# A nanobody against a DUF5655 domain-containing protein

The target is a DUF5655 domain-containing protein from Sphingobacteriaceae.

Target sequence: MKDRVIKNDWRTFDMPELCEVAKMNRALSKEEYQLLVCGFKPRDMDDRWFLYVQNDWVFLHRSWTGHCIFKLKLEVSSDNVILTDIHINRDSDQYRSVNLEADKDEVNSILTSLLGLIRSSFC

Starting nanobody, numbered sequentially along the chain: EVKLVESGGGLVQPGGSLRLSCAASGSGVDFILMGWYRQTPGKQRDLVADIFKNGITGYGDSVKGRFTISRDNTKNTVYLQMNSLKPEDTAVYYCYGVDGDDDPYWGQGTQVTVSS

Folding the sequences together gives this model.
């Protein structure tokens, strides 16, 4: 039985107080949700993201520094799974982007890529 | 163009000490995290130690208590004080730095040899 990834599987630091909160509203299929809660631990030095799910939040940490760059609120209902809110690190020492729409595009790209990797692992 | 330049490696007897330095030169990349990995032939690189700009440190289990990492943020330089050296510490020591986009940069490495 494959264990889900948890926070203490990697060196992590919490989202700083200096962050931006915005709406994301990305729908997930039930299959995508099941994959997402498995999490993702970097396989080698080329993987840039550590992902875990805890208490209805998705956390995205940079692999090298452990800084939390994004966290997203999950809302799960009988019919829907939606990532509703995004919290974005705005501490310029940890994350240099200041463009909200570019950050949303980046998160969507990261999630799509990681879901593909989790799906292909089967374990 | 950013370069990380290591210095301070060499040959030392067991129980001895060495101090490694790594200076960032070139265009003004600001490294949030700097540190050292080491590698012996045929082995994967192992974390030795690293240090954030704010002073938070990390150490590999095999060097805790013997090695001390420090940095001078004004010189963009990281230092590794290696005490109580053992033959098992023989390796190529690679300086690394991570910028604000989580991009790693590597030095060319410096040989440390602990032998009688």
């Amino acid at each position: 039985m494959k264990d889900r990834v948890i926070k203490n599987d990697w060196r992590t630091f919490d989202m700083p107080e200096l962050c931006e909160v915005a709406k994301m509203n990305r729908a997930l299929s039930k299959e995508e949700y099941q994959l997402l809660v498995c999490g993702f631990k970097p396989r080698d030095m080329d993987d840039r993201w550590f992902l875990y799910v805890q208490n209805d939040w998705v956390f995205l940490h940079r692999s090298w520094t452990g800084h939390c760059i994004f966290k997203l609120k999950l809302e799960v209902s009988s019919d829907n799974v939606i990532l509703t809110d995004i919290h974005i690190n705005r501490d310029s020492d940890q994350y240099r982007s200041v463009n909200l729409e570019a950050d949303k595009d980046e998160v969507n790209s990261i999630l799509t890529s990681l879901l593909g990797l989790i799906r292909s692992s089967f374990c | 163009e950013v370069k990380l330049v290591e210095s301070g490696g060499g040959l030392v007897q067991p129980g001895g000490s060495l101090r490694l330095s790594c200076a960032a030169s070139g265009s003004g990349v600001d490294f949030i995290l700097m540190g050292w990995y080491r590698q012996t032939p045929g082995k994967q690189r192992d974390l030795v130690a690293d240090i954030f700009k704010n002073g938070i440190t990390g150490y590999g289990d095999s060097v805790k208590g013997r090695f001390t990492i420090s940095r001078d943020n004004t010189k963009n330089t990281v230092y590794l004080q290696m005490n109580s050296l053992k033959p098992e510490d023989t390796a190529v020591y690679y300086c690394y730095g991570v910028d604000g986009d989580d991009d790693p940069y590597w030095g060319q490495g410096t040989q440390v040899t602990v032998s009688s």

All structures and outcomes here are computed predictions, not measurements, and real binding may differ.

## CDR1 and CDR3 near the target's Asp93 and Trp64

The starting design serves as the reference for D30Q+I32Y, a pair of swaps in CDR1. The binder's Asp30 has no lasting contact with the target, while its Ile32 rests against target Asp93. Set against the reference, the variant is predicted to bind less well. Gln30 finds no steady partner either, and Tyr32 still lies against Asp93, so the contacts do not explain the decline.

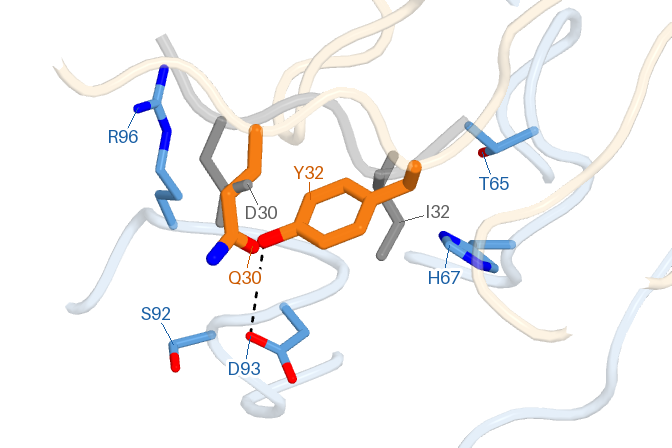
D30Q+I32Y is shown with old side chains in gray, new ones in orange, and target residues, including His67, Asp93 and Arg96, in blue. In every panel, a dashed line is a polar contact in that particular model; the text goes by what most predictions agree on, which may be fewer bonds.

I32D+D102N replaces the same isoleucine along with CDR3's Asp102, which lies against target Arg62 and Trp64 and hydrogen-bonds to Trp64 and Thr65. If the binder acquires both swaps, the complex is expected to be about as stable as before. Asp32 hydrogen-bonds to target His67, while Asn102 keeps the bonds to the target backbone and adds others to Arg48 and Ser63. The swaps may each be harmless or may cancel out, and neither is kept.

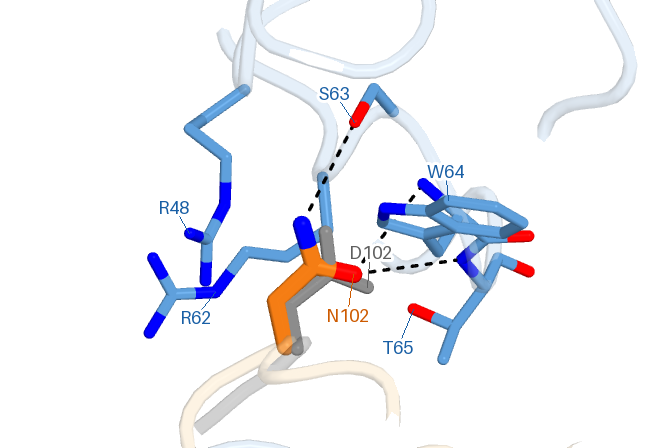
D102N is shown with target Arg48, Arg62, Ser63, Trp64 and Thr65.

## Position 52 in CDR2

F52M exchanges an aromatic ring for a flexible chain where the binder's Phe52 meets target Arg11, Phe13 and Thr65. With this swap, the modelled complex weakens. Met52 only grazes target Phe13, Thr65 and His67. A broad, rigid ring probably covers this surface in a way that a narrow hydrophobic chain cannot.

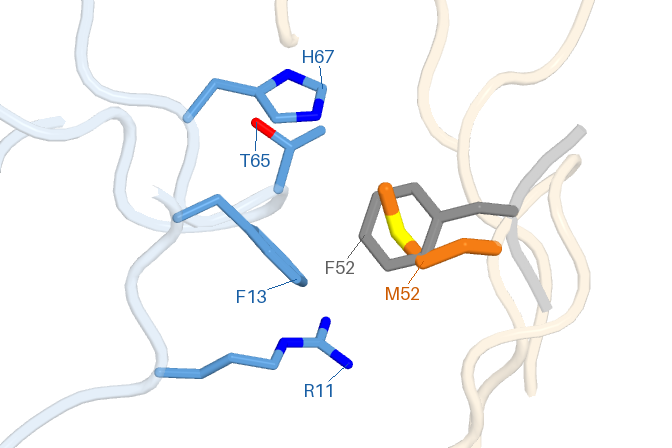
F52M is shown with target Arg11, Phe13, Thr65 and His67.

## Positions 100 and 104 in CDR3

Next comes G100P, at a binder glycine that only brushes target Gln94, Tyr95 and Arg96. Predicted binding is enhanced. Pro100 settles against target Asp93 and Arg96, although binder Asp30 now sits near the like charge of Asp93. Proline offers more surface than glycine and restricts the backbone, so it may both fill a gap and steady the loop. This variant becomes the reference.

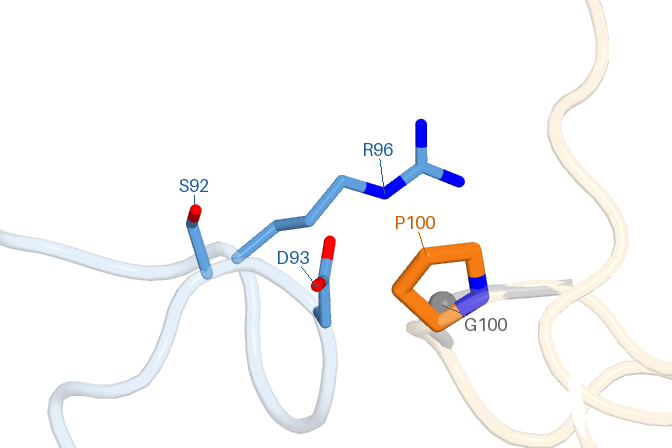
G100P is shown with target Ser92, Asp93 and Arg96.

P104W puts a large aromatic group in place of the binder's Pro104, which leans on target Trp64. For this variant, association is predicted to be less favorable than for the reference. Trp104 reaches target Met45, Arg48 and Trp64, but binder Asp102 loses its contact with Trp64 and its hydrogen bonds to Thr65. The bulky ring may crowd the loop, costing more than its added surface returns.

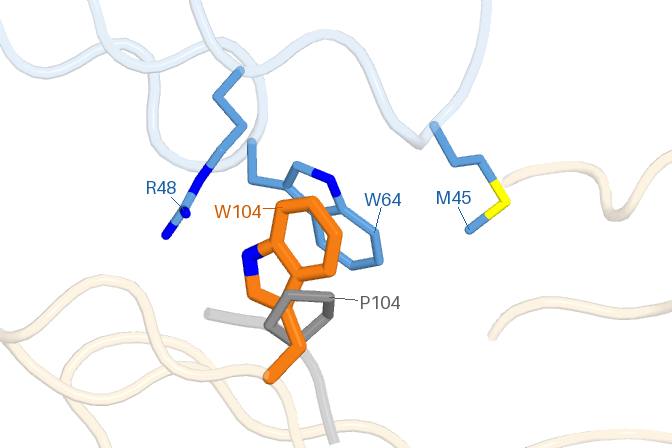
P104W is shown with target Met45, Arg48 and Trp64.

P104M gives the same position, beside target Trp64, a slimmer replacement. It leaves predicted affinity about where it is. Met104 keeps the Trp64 contact, while binder Val98 and Asp102 lose theirs. A flexible chain seems easier to accommodate than tryptophan but brings no net benefit, and the reference keeps Pro104.

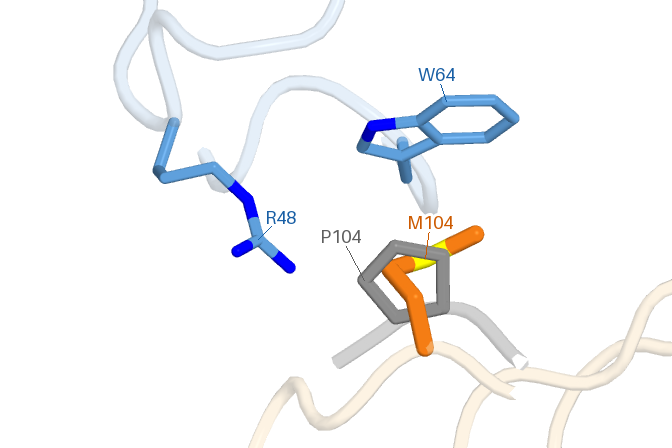
P104M is shown with target Arg48 and Trp64.

## CDR2 and CDR3 around the target's Thr65

F52G+D101I removes the binder ring that meets target Arg11, Phe13 and Thr65, and replaces CDR3's Asp101, which forms a salt bridge with target Arg96. Compared with the reference, computed binding is far inferior. The binder can no longer be placed reliably on the target, so no new contacts can be described. Losing a hydrophobic surface and a charge pair together is a plausible cause, but their shares are unknown.

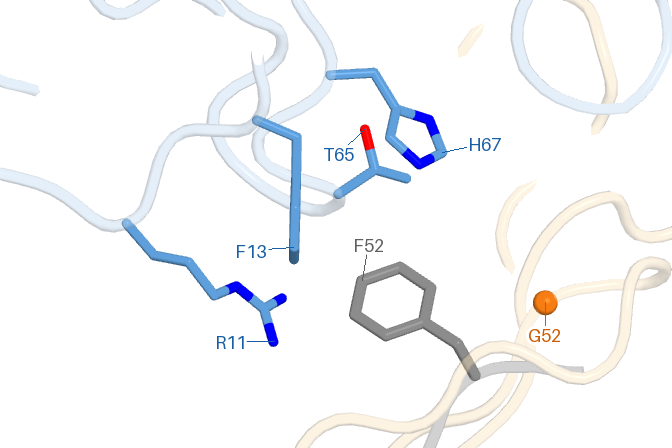
F52G is shown with target Arg11, Phe13, Thr65 and His67.

F52L+D102N replaces the same ring with leucine and removes the charge of binder Asp102, which in this reference touches target Arg62 and hydrogen-bonds to Arg48 and the stretch from Ser63 to Thr65. With both swaps in place, the complex is expected to be less stable. Leu52 retains target Phe13 and Thr65 but loses Arg11, and Asn102 no longer bonds to Thr65. D102N was tolerated alongside I32D, which casts suspicion on the leucine, though the backgrounds differ.

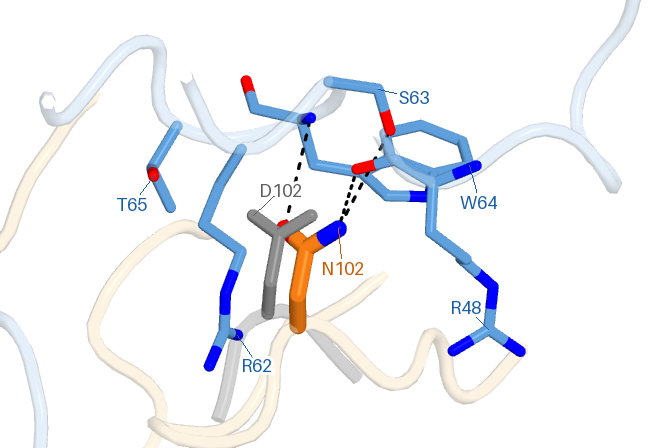
D102N is shown among target Arg48, Arg62, Ser63, Trp64 and Thr65.

D102E keeps the charge of that binder aspartate, beside target Arg62 through Thr65, and lengthens it by one carbon. As a result, the predicted complex weakens. Glu102 gains a salt bridge with Arg62 but loses the hydrogen bonds to the Ser63 backbone and the Thr65 side chain, and binder Pro100 slips off target Asp93. Reach appears to matter here, since a new charge pair does not make up for the altered fit.

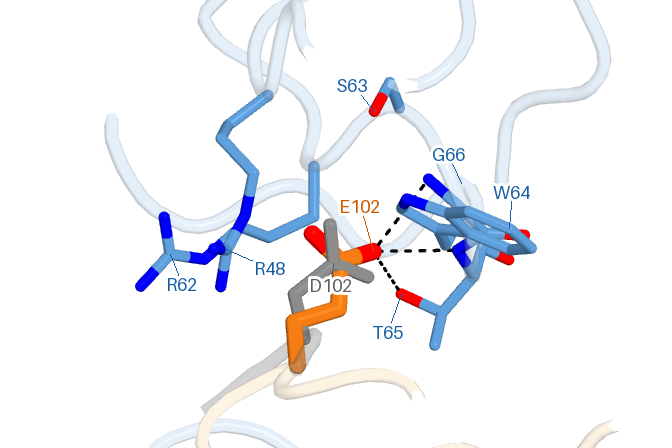
D102E is shown with target Arg48 and the stretch from Arg62 to Gly66.

## Facing the target's Arg11 and Trp64

G58R+Y96V changes CDR2's Gly58, which hardly reaches target Arg11, and CDR3's Tyr96, which sits against target Trp64. The pair enhances predicted binding. Arg58 lies along Arg11 despite their shared positive charge, and Val96 preserves the Trp64 contact. Arginines can stack their flat ends, and valine may leave more room for the tryptophan, but neither swap can be credited alone. Both join G100P in the reference.

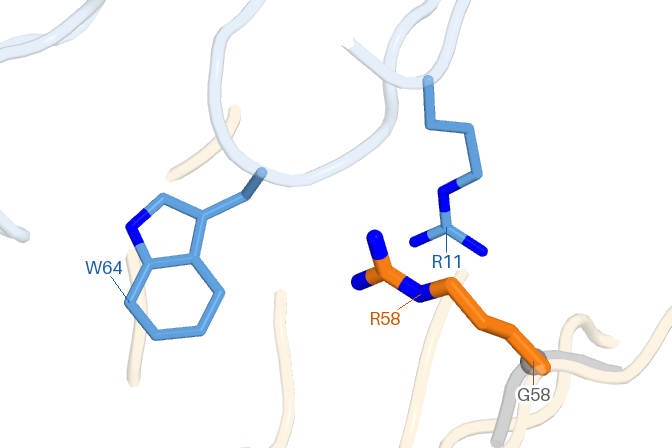
G58R is shown with target Arg11 and Trp64.

V96F+D102Q enlarges the binder's Val96, next to target Trp64, and turns its Asp102, bonded to target Arg48 and Ser63 through Thr65, into a longer, neutral residue. Association is computed to be disfavored relative to the reference. Phe96 still meets Trp64, but Gln102 gives up the bonds to the backbone of that stretch and reaches target His67 and Gln94. As with glutamate, extra length may be the problem, although Phe96 could contribute.

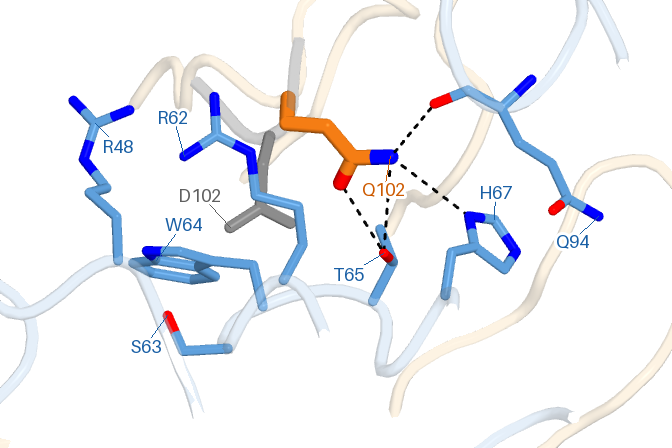
D102Q is shown with target residues including Arg62, Thr65, His67 and Gln94.

L33Y introduces a ring at CDR1's Leu33, which rests on target Thr65. The swap lowers predicted affinity. Tyr33 touches both Trp64 and Thr65, but binder Asp102 loses its hold on Trp64, and binder Asp99 loses a salt bridge with target Arg96. The larger side chain may be taking up space at CDR3's expense.

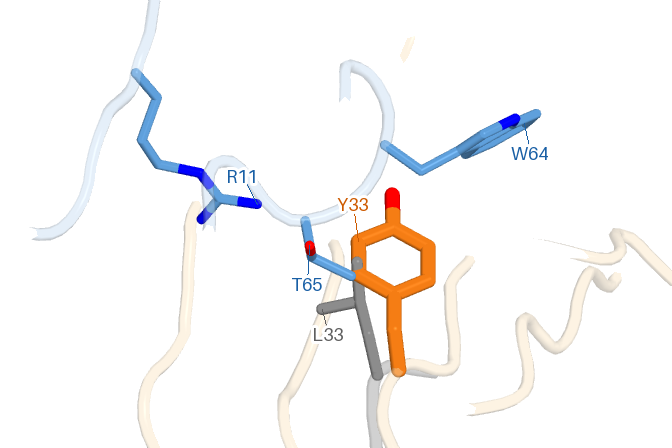
L33Y is shown with target Arg11, Trp64 and Thr65.

## Facing the target's Arg11, Phe13 and Arg96

R58P+D99K replaces the binder's Arg58, alongside target Arg11, and reverses the charge of CDR3's Asp99, which pairs with target Arg96. Set beside the reference, this variant is predicted to bind far less well. Pro58 still touches Arg11, but Lys99 has no steady partner, and binder Asp101 also loses its salt bridge with Arg96. Lysine probably makes the loop less welcoming to that arginine, while proline may strain CDR2. The two effects cannot be separated.

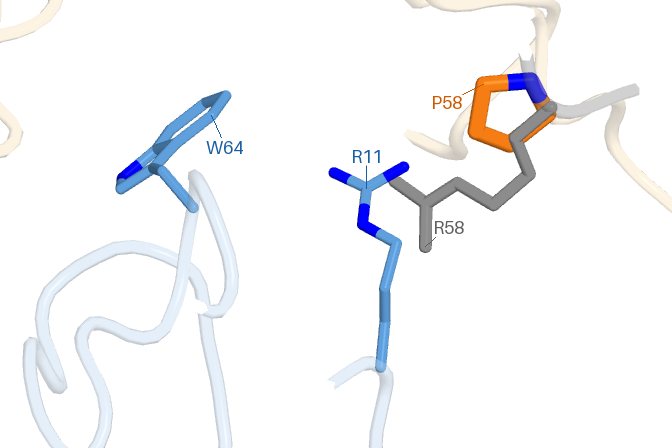
R58P is shown with target Arg11 and Trp64.

F52H puts a smaller, more polar ring where the binder's Phe52 spans target Arg11, Phe13 and Thr65. If the binder takes this swap, the complex is expected to lose stability. His52 keeps Phe13 and hydrogen-bonds to target His67, but lets go of Arg11 and Thr65. Together with the methionine result, this suggests that the site favors both the shape and the hydrophobicity of phenylalanine.

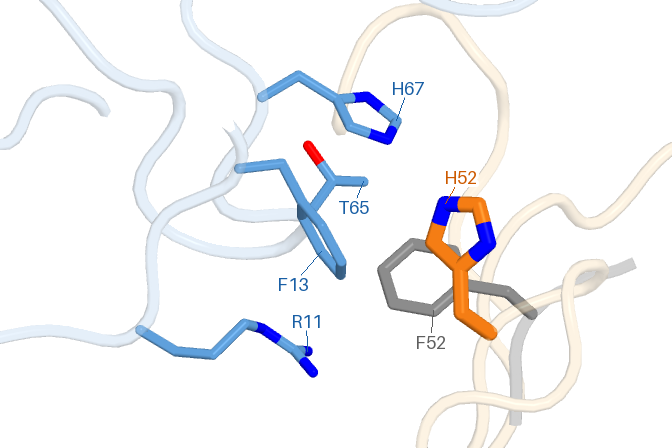
F52H is shown with target Arg11, Phe13, Thr65 and His67.

V98A+P100H alters CDR3 at Val98, which touches target Trp64, and at Pro100, which touches target Asp93 and Arg96. Owing to the pair, the modelled complex weakens. His100 keeps both partners and adds a hydrogen bond to the Asp93 backbone, but Ala98 scarcely reaches Trp64. Binder Ile56 and Trp106 also lose target Phe13 and Met45, respectively. Thinner hydrophobic cover, a looser loop or both could be responsible.

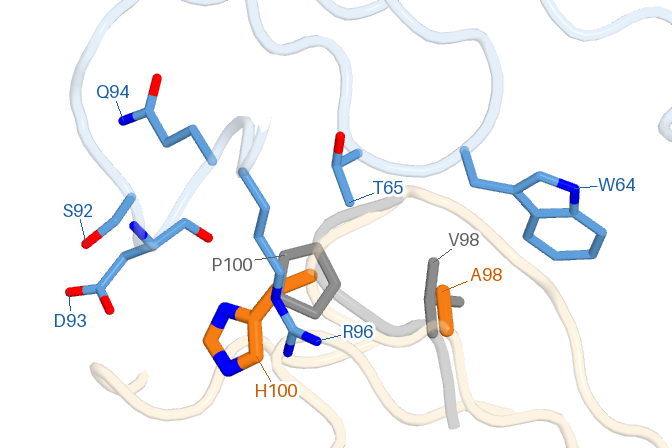
V98A+P100H is shown with target residues including Trp64, Asp93 and Arg96.

## Across the three CDRs

Consider L33E, which places an acid where the binder's Leu33 contacts target Thr65. Predicted binding is diminished. Glu33 forms a salt bridge with target Arg11 and gives up Thr65. A charged group must shed water to enter an interface, and the bridge probably fails to repay that cost and the lost nonpolar contact.

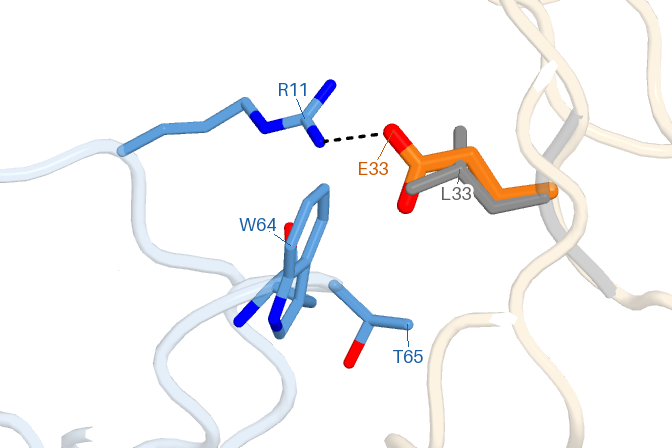
L33E is shown with target Arg11, Trp64 and Thr65.

K53R+P104I changes CDR2's Lys53, which has no persistent target contact, and CDR3's Pro104, against target Trp64. For the binder carrying both, predicted association is favored over the reference. Arg53 forms a salt bridge with target Asp93, and Ile104 meets target Arg48 as well as Trp64. Binder Asp30 takes over from Asp99 in pairing with target Arg96, while binder Asp102 trades its Trp64 contacts for a salt bridge with target Arg62. The gain may come from charge pairing, the fit of isoleucine or both, and both swaps enter the reference.

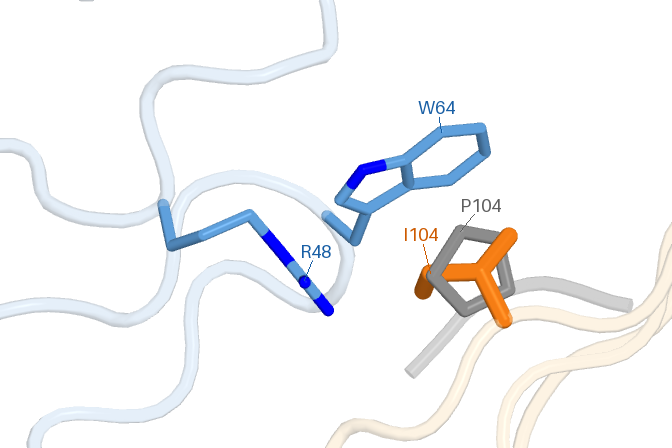
P104I is shown with target Arg48 and Trp64.

L33H+V96M replaces the binder's Leu33, on target Thr65, and its Val96, on target Trp64. The pair sharply reduces predicted affinity. Both contacts survive and His33 adds a hydrogen bond to target Arg11, though binder Asp30 loses its bridge to target Arg96. These changes hardly explain so large a drop, but its direction agrees with the other replacements of Leu33.

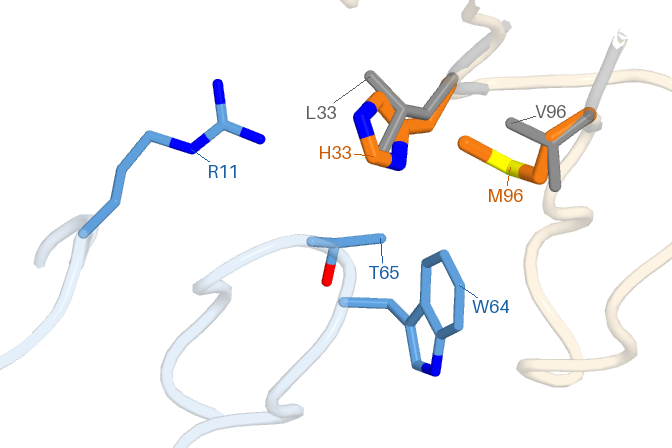
L33H+V96M is shown with target Arg11, Trp64 and Thr65.

## The whole interface

The best design carries K53R+G58R+Y96V+G100P+P104I. It is predicted to bind far better than the starting nanobody, and its interface is modelled with confidence.

Final sequence: EVKLVESGGGLVQPGGSLRLSCAASGSGVDFILMGWYRQTPGKQRDLVADIFRNGITRYGDSVKGRFTISRDNTKNTVYLQMNSLKPEDTAVYYCVGVDPDDDIYWGQGTQVTVSS

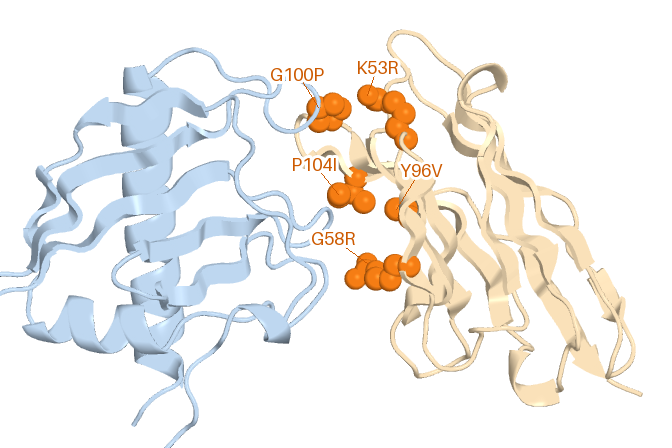
The final complex is shown with the target in pale blue, the binder in pale orange and the side chains that differ from the start as orange spheres.

The predictions favor a binder that surrounds the target's Trp64 with hydrophobic side chains: Val96, Val98 and Ile104 from CDR3, plus framework Tyr37 and Trp106, which also cover target Met45. They favor leucine at binder position 33, against target Thr65, and phenylalanine at 52, across target Arg11, Phe13 and Thr65. Proline suits binder position 100, and it is the only swap predicted to help on its own.

Around these contacts, the favored charges mostly complement the target's. Binder Asp30 and Asp101 pair with target Arg96, binder Asp50 with target Arg11, and the binder's short Asp102 with target Arg48 and Arg62. Binder Arg53 answers target Asp93, while binder Arg58 beside target Arg11 is the exception. Both binder arginines arrive with a second swap, so their separate value is uncertain.

The predictions argue against bulky rings at binder positions 33 and 104, polar replacements for Leu33, giving up Phe52 and lengthening residue 102. Less certainly, they discourage shrinking Val98 or placing a positive charge at 99. They also give little reason to pursue a new hydrogen bond or salt bridge at the expense of a close existing fit.